The target is Response regulatory domain-containing protein: MRRCILAIDDSKAIRFLLHTVLGKDYQVVTAPDACSAMFWLAKKNLPDLIIAEPQLPDVQDWELITEFSSSAIYRDIPLIVLSSLDKDATAAKCLKYGIADYYMKPFNPLELSETVQKLLSRVASKLNENEVN

The starting binder is a nanobody, numbered sequentially along its chain: QVQLVESGGGVVQPGRSLRLSCAASGFTFSSYDMGWYRQAPGKQRELVAYIFRSGRSSRYADSVKGRFTISRDNSKNTMYLQMNSLKPEDTAVYYCARFDILLGFKIYWGQGTQVTVSS

Predicted starting complex, target first:
């Protein structure tokens, strides 16, 4: 498995679902809170894509999302938000923070998997363009 | 400008305790996540403990979980590592670290303090 997904969600059921659905094609690393995710990153790990629930027990509001979006390195990593908020609240927050890819819970795992594949293919296409002639 | 000064290291027998301190200056301490790394002879530097800027959340390497406790006092610009039930495997230089996630997880290091656990 060559591509790595960091999945951050305080729901054990969601972490299990994401590992089951995406783990067939990707290395899936789950974290139950922001501090666990930061610990994993601090060990010099770098994911190819992040899936994050923004409402986590150890951060306020969307602090983790804004940290990733502002980072010189992590802002270029594709990010999918899996939100516990309703559609209007999620859309407003995502617009505010420039997040293009999001789902409200409950979500369709097949649609999520297709978005993951699309986003990871887009990154690969950028790398191949740099190698052209 | 950023200064991190570790203290509290020493030579102790297995099973004993040590408390490390990290005095920070040259930046707004309460705005940054902090941590402790260690480097044993001939090994790579490894993350031991991580603490959020608020002090409310922390995480540990499996090798020290249940024995070590990281804490911080933002009013004193100081971070601590309480190390209990020390083992010879804990022998290392311990480094205070400040994390800057906005700069691609840039780490600012202290000078280190030696901890030696031997009979």
């Amino acid at each position: 498995m060559r591509r790595c997904i960091l999945a951050i969600d305080d729901s054990k059921a969601i972490r299990f679902l994401l590992h089951t659905v995406l783990g067939k094609d990707y290395q899936v690393v789950t974290a139950p809170d922001a501090c666990s995710a930061m610990f994993w990153l601090a060990k010099k790990n770098l994911p190819d894509l992040i899936i994050a629930e923004p409402q986590l027990p150890d951060v306020q509001d969307w602090e983790l999302i804004t940290e990733f979006s502002s980072s010189a390195i992590y802002r270029d990593i594709p990010l999918i938000v899996l939100s516990s908020l309703d559609k209007d609240a999620t859309a407003a927050k995502c617009l505010k923070y420039g997040i293009a890819d999001y789902y409200m819970k409950p979500f369709n795992p097949l649609e999520l998997s297709e978005t993951v594949q699309k986003l990871l293919s887009r990154v690969a296409s950028k790398l191949n363009e740099n190698e052209v002639n | 400008q950023v200064q991190l000064v570790e203290s509290g290291g020493g030579v102790v027998q297995p099973g004993r305790s040590l408390r490390l301190s990290c005095a920070a200056s040259g930046f707004t301490f309460s705005s940054y996540d902090m941590g402790w790394y260690r480097q044993a002879p001939g090994k790579q530097r490894e993350l031991v403990a991580y603490i959020f800027r608020s002090g409310r959340s922390s995480r540990y390497a499996d090798s020290v979980k249940g024995r070590f406790t990281i804490s911080r006092d933002n009013s004193k610009n100081t971070m601590y590592l309480q190390m209990n039930s020390l083992k010879p495997e804990d022998t290392a230089v311990y480094y205070c670290a400040r994390f800057d996630i906005l700069l691609g997880f840039k780490i600012y290091w202290g000078q280190g303090t030696q901890v030696t656990v031997s009979s």

All structures and binding outcomes here are computed predictions, not measurements.

Y50->F, when placed in the starting parent sequence, shifts predicted binding unfavorably. In CDR2, the tyrosine rests against the target's helical M38, F39 and A42. Phenylalanine keeps M38 and F39 but trades A42 for C35, and the binder's framework L47 loses target K43. The hydroxyl may help set the ring's position along the helix. Y50 stays.

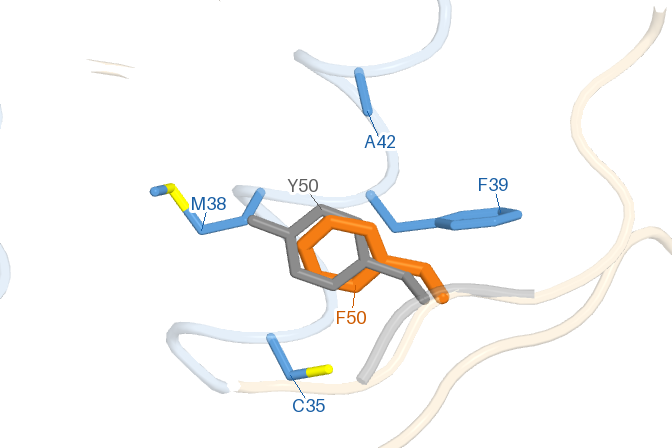
Y50->F beside target C35, M38, F39 and A42, with the old side chain gray, the new one orange and target residues blue. Here and below, any dashes link polar atoms that lie close in one sampled model; the discussion ignores those that don't recur across predictions.

The short version for I101->A: likely worse binding. This CDR3 residue keeps its backbone hydrogen bond to target S71, but alanine no longer reaches target M38 and Y74. The loss of that hydrophobic packing probably accounts for the decline, and I101 is retained.

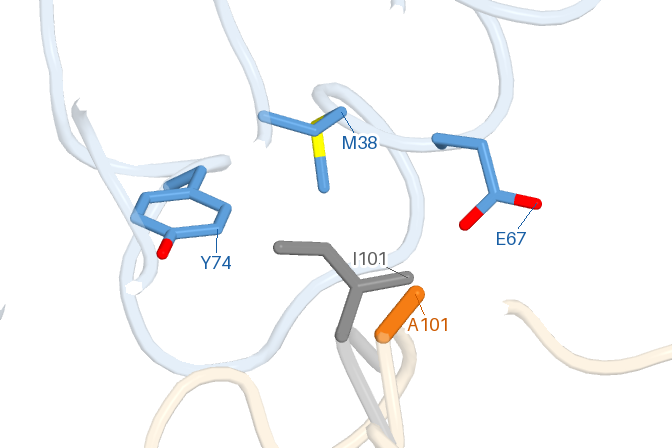
I101->A with target M38, E67 and Y74.

Carrying Y50->F, S58->N, R59->S and I101->V, the binder is predicted to be greatly impaired relative to the parent sequence. In CDR2, S59 lacks the arginine's salt bridge to target D33 and hydrogen bond to target S36, while position 58 still only grazes the target. V101 loses target M38, and F50 again loses target A42. The binder's S57 gains a hydrogen bond to target D58, apparently too little compensation. The cost cannot be assigned to one edit, and none is kept.

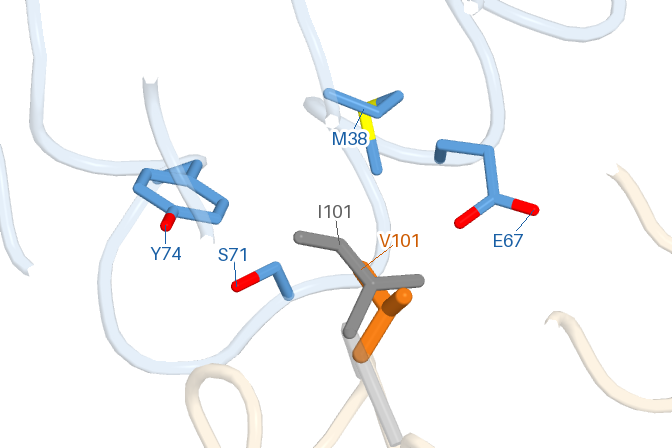
I101->V with target M38, E67, S71 and Y74.

The mutant with R59->L is a much weaker predicted hit than the parent sequence. Leucine cannot make the polar bonds to target D33 and S36, and settles against A34, C35, M38 and D58 as the pose shifts. The framework loses contacts with target A42 and K43, and the binder's own D33 comes close to the like-charged target E67. Arginine, which stays, seems to help orient the whole nanobody.

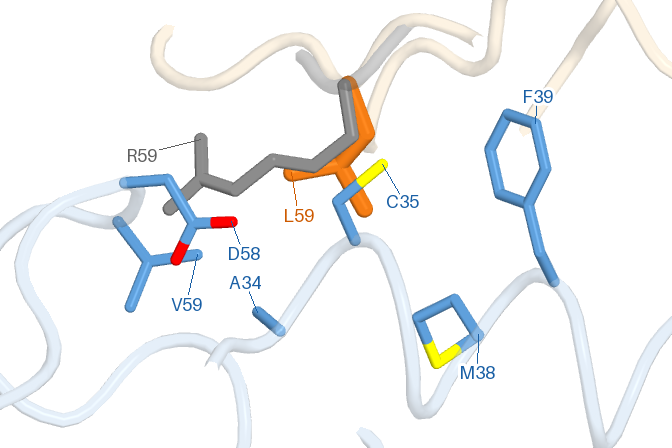
R59->L near target A34, C35, M38, F39 and D58, with the old binder laid onto the new pose.

Placing Y50->A in the parent sequence shifts modelled binding sharply for the worse. Alanine touches target F39 but gives up M38 and A42, presumably leaving a gap where the ring covered the helix. The penalty exceeds that of phenylalanine, which suggests that the ring itself matters. The edit is dropped.

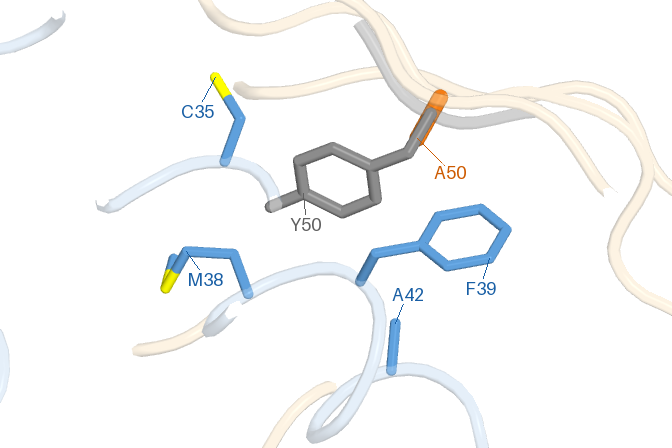
Y50->A with target C35, M38, F39 and A42.

The short version for F52->L, R53->Y, L102->F and F105->N: likely better binding. In CDR2, L52 keeps a smaller footprint, on target C35 and D58, and Y53 replaces a salt bridge to target E67 with a hydrogen bond to E63. The binder's S57 now packs against and hydrogen-bonds to target D58. In CDR3, F102 preserves the leucine's contacts, whereas N105 gives up target L41, A42 and Y74. The new polar contacts may outweigh the lost packing, though no edit can be credited alone. This mutant becomes the parent sequence.

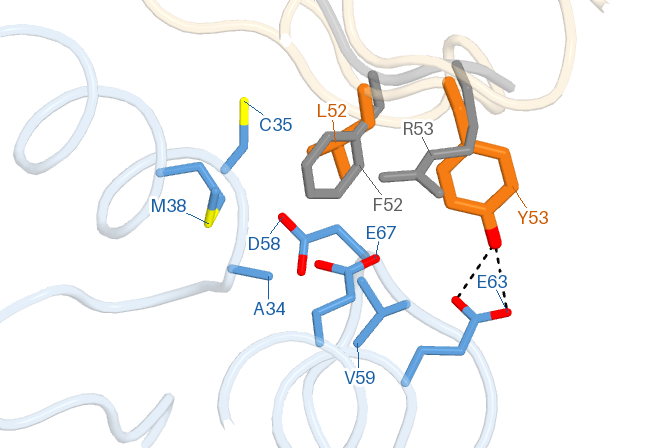
F52->L and R53->Y with target C35, M38, D58, E63 and E67.

With L52->H, Y53->K, R56->K and S57->G, all in CDR2, the binder is severely impaired in predicted binding relative to the parent sequence. K53 forms a salt bridge with target E63, but positions 52, 56 and 57 all let go of target D58, and the framework loses contacts with target A42 and K43. Releasing the D58 loop plausibly costs more than the charge pair returns. The edits are discarded.

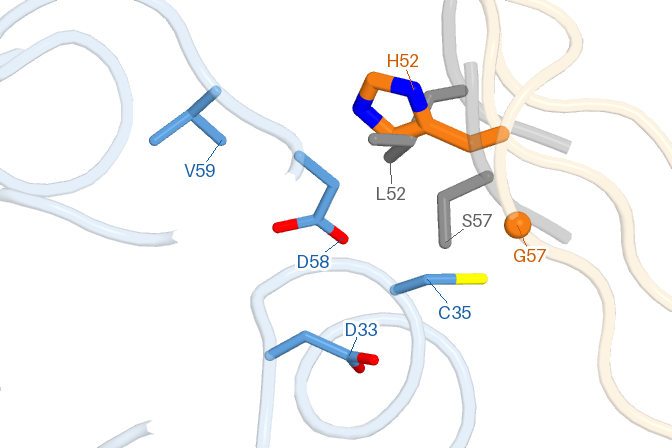
L52->H and S57->G with target D33, C35, D58 and V59.

The binder with S54->N is a stronger predicted hit than the parent sequence. Serine at this CDR2 position has no lasting contact, whereas the longer asparagine hydrogen-bonds to the backbone of target D58. Loops often leave backbone groups available, and an amide suits them well. The binder's I101 also picks up target F68. N54 is carried forward.

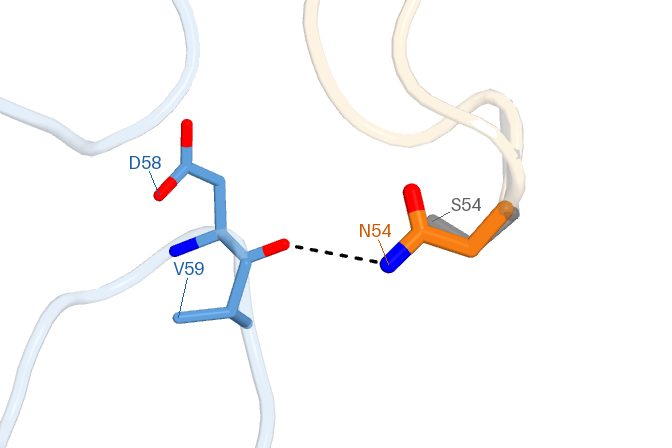
S54->N with target D58 and V59.

Y50->P, Y53->H, R56->Y and I101->L, placed together in the parent sequence, shift predicted binding very unfavorably. The mutant cannot be positioned reliably on the target, so its contacts offer no explanation. Proline removes the ring that covered target M38, F39 and A42 and could distort the binder's strand, but its share is unknown. The parent sequence stands.

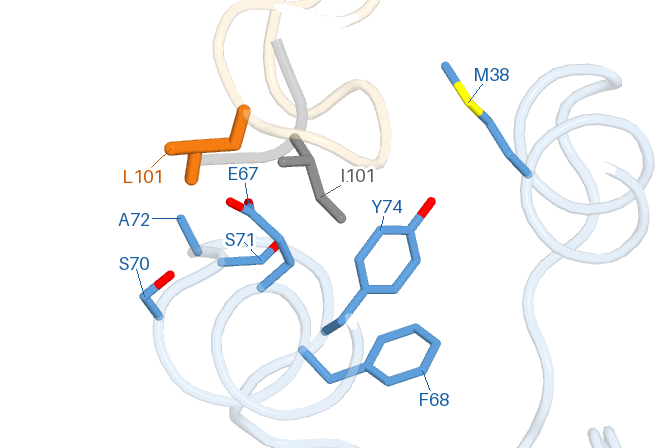
I101->L with target M38, E67, F68, S71 and Y74.

In short, G104->V likely worsens binding. The CDR3 glycine only skims target S71, A72 and I73, and valine makes fuller contact with I73 and Y74. However, the binder's I101 loses target M38, F68 and Y74. The added bulk appears to displace a more useful neighbor, and glycine stays.

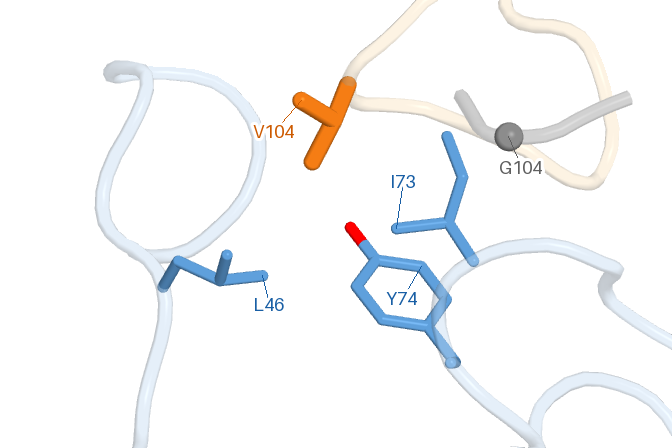
G104->V near target L46, I73 and Y74, with the old binder laid onto the new pose.

Carrying R56->S, the binder is expected to bind less well than the parent sequence. The CDR2 arginine merely brushes target D58 and Q60. Serine gains a hydrogen bond to the D58 backbone, but the binder's N54 loses its own. One bond thus replaces another, perhaps with poorer geometry, and R56 is kept.

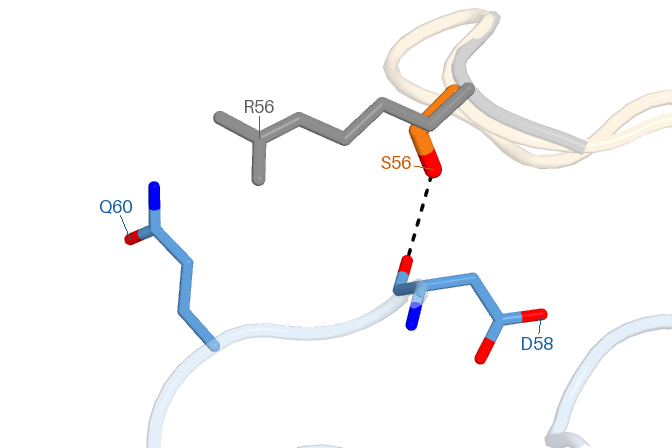
R56->S with target D58 and Q60.

The mutant with L52->H alone is a far weaker computed hit than the parent sequence. Leucine lies against target C35 and D58, while histidine yields no dependable pose. Both phenylalanine and leucine have been accommodated here, so polarity is a likelier difficulty than ring size. L52 remains.

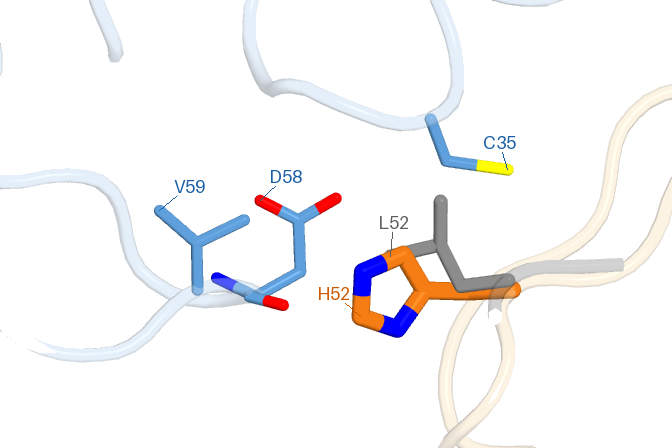
L52->H with target C35, D58 and V59.

S57->L, introduced into the parent sequence, lowers predicted binding steeply. Leucine still touches target C35 and D58 and adds D33, but it forfeits the hydrogen bond to D58. A hydrophobic group between two aspartates is probably a poor substitute for a small hydroxyl, so serine is retained.

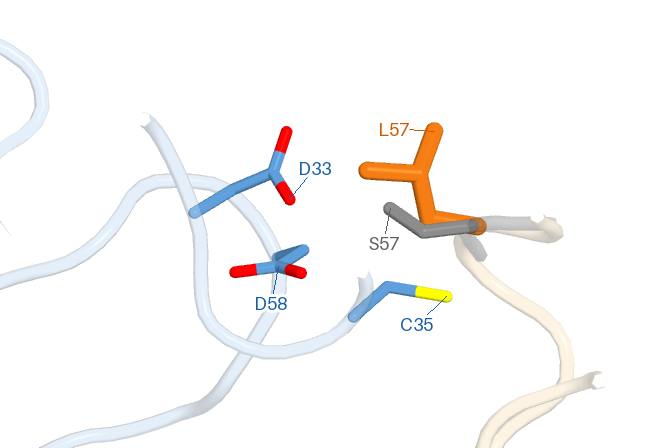
S57->L with target D33, C35 and D58.

The short version for Y50->S, R59->Y, I101->R and G104->S: likely much worse binding. No trustworthy pose emerges. The edits remove the ring on the target's helix and the salt bridge to target D33, and put a charge where isoleucine met target M38, F68 and Y74. Any of these could contribute, and the set is dropped.

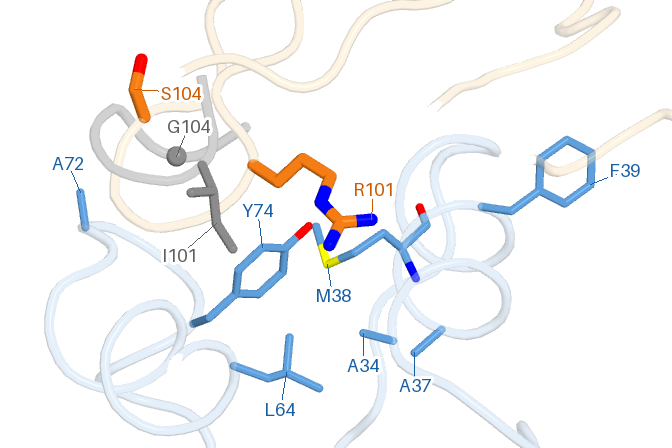
I101->R and G104->S near target M38, F39, L64, A72 and Y74, with the mutant laid onto the earlier design's pose.

Carrying F102->S, the binder is essentially unchanged from the parent sequence in predicted binding. Serine loses the ring's packing against target E67 and S70, and the binder's I101 loses target F68. The backbone-to-backbone hydrogen bond with target A72 survives, which suggests that the main chain does the useful work in this setting. With no clear gain, F102 stays.

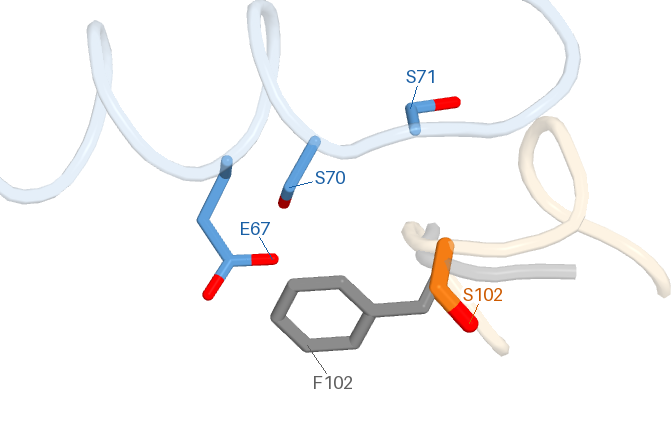
F102->S with target E67, S70 and S71.

The binder with Y50->F, S58->I, F99->Y and G104->H is a much weaker modelled hit than the parent sequence. F50 keeps the tyrosine's partners, I58 and H104 hardly reach the target, and Y99 in CDR3 adds target M38 and a hydrogen bond to Y74. These contacts do not explain the drop, although Y50->F was unfavorable alone in the starting design. None of the edits is adopted.

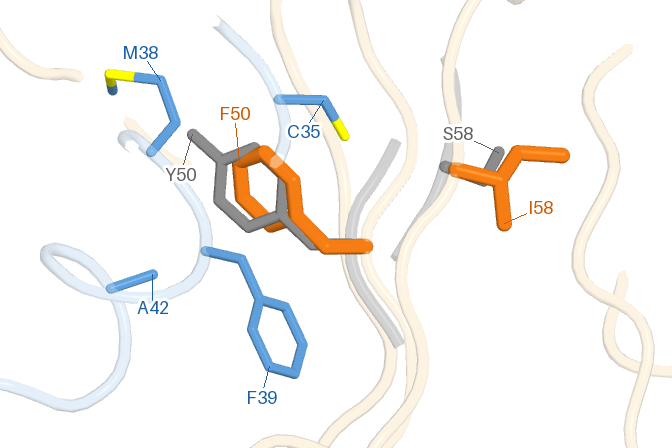
Y50->F and S58->I with target C35, M38, F39 and A42.

F99->I, when placed in the parent sequence, shifts predicted binding favorably. Isoleucine only grazes target A42, where phenylalanine packed. The binder's I101 moves onto target L41 and A42, leaving E67, F68 and its hydrogen bond to S71, and the binder's Y53 adds packing against target E63. The smaller side chain may let CDR3 settle into a better fit. The edit is kept.

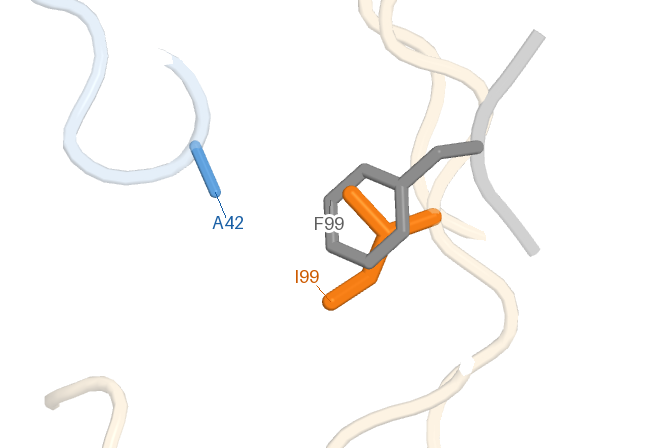
F99->I with target A42.

The best design overall carries F52->L, R53->Y, S54->N, F99->I, L102->F and F105->N. It has a confidently modelled interface and is predicted to bind far better than the starting nanobody.

Its sequence is: QVQLVESGGGVVQPGRSLRLSCAASGFTFSSYDMGWYRQAPGKQRELVAYILYNGRSSRYADSVKGRFTISRDNSKNTMYLQMNSLKPEDTAVYYCARIDIFLGNKIYWGQGTQVTVSS

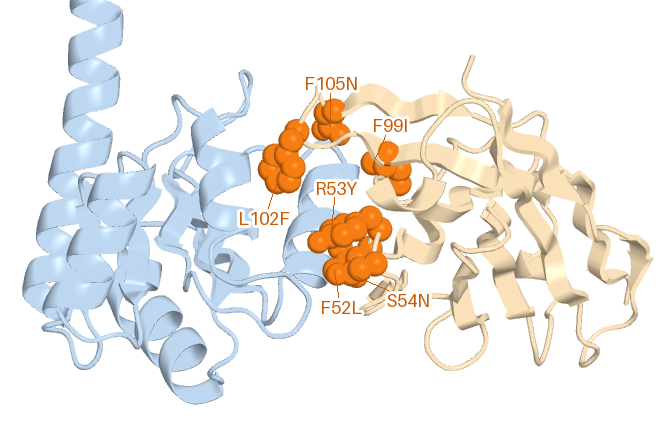
The whole final complex, with the target pale blue, the binder pale orange and side chains that differ from the start as orange spheres.

The predictions favor a binder that covers the target's hydrophobic helical face and meets the neighboring acidic residues with well-placed polar groups. In CDR2, this means tyrosine at 50 over target M38, F39 and A42, and a nonpolar residue such as leucine at 52. Asparagine at 54 and serine at 57 hydrogen-bond to target D58, with arginine preferred to serine at 56. The binder's Y53 bonds to target E63, though its benefit is never isolated. Arginine is favored at 59, where it engages target S36 and F39 in the final model, although the earlier salt bridge to target D33 is no longer seen.

In CDR3, the predictions favor isoleucine over phenylalanine at 99, isoleucine at 101 against target M38, L41, A42 and Y74, and glycine at 104. The binder's F102 ends up among target M38, L64, E67, F68, S71 and Y74, so its earlier tolerance of serine may no longer hold.

The changes to avoid are trimming binder positions 50 or 101, putting histidine at 52, replacing the polar groups at 57 or 59 with leucine, and crowding position 104. A new contact is a poor guide by itself, since several mutants gain one while a neighbor loses its hold and predicted binding falls.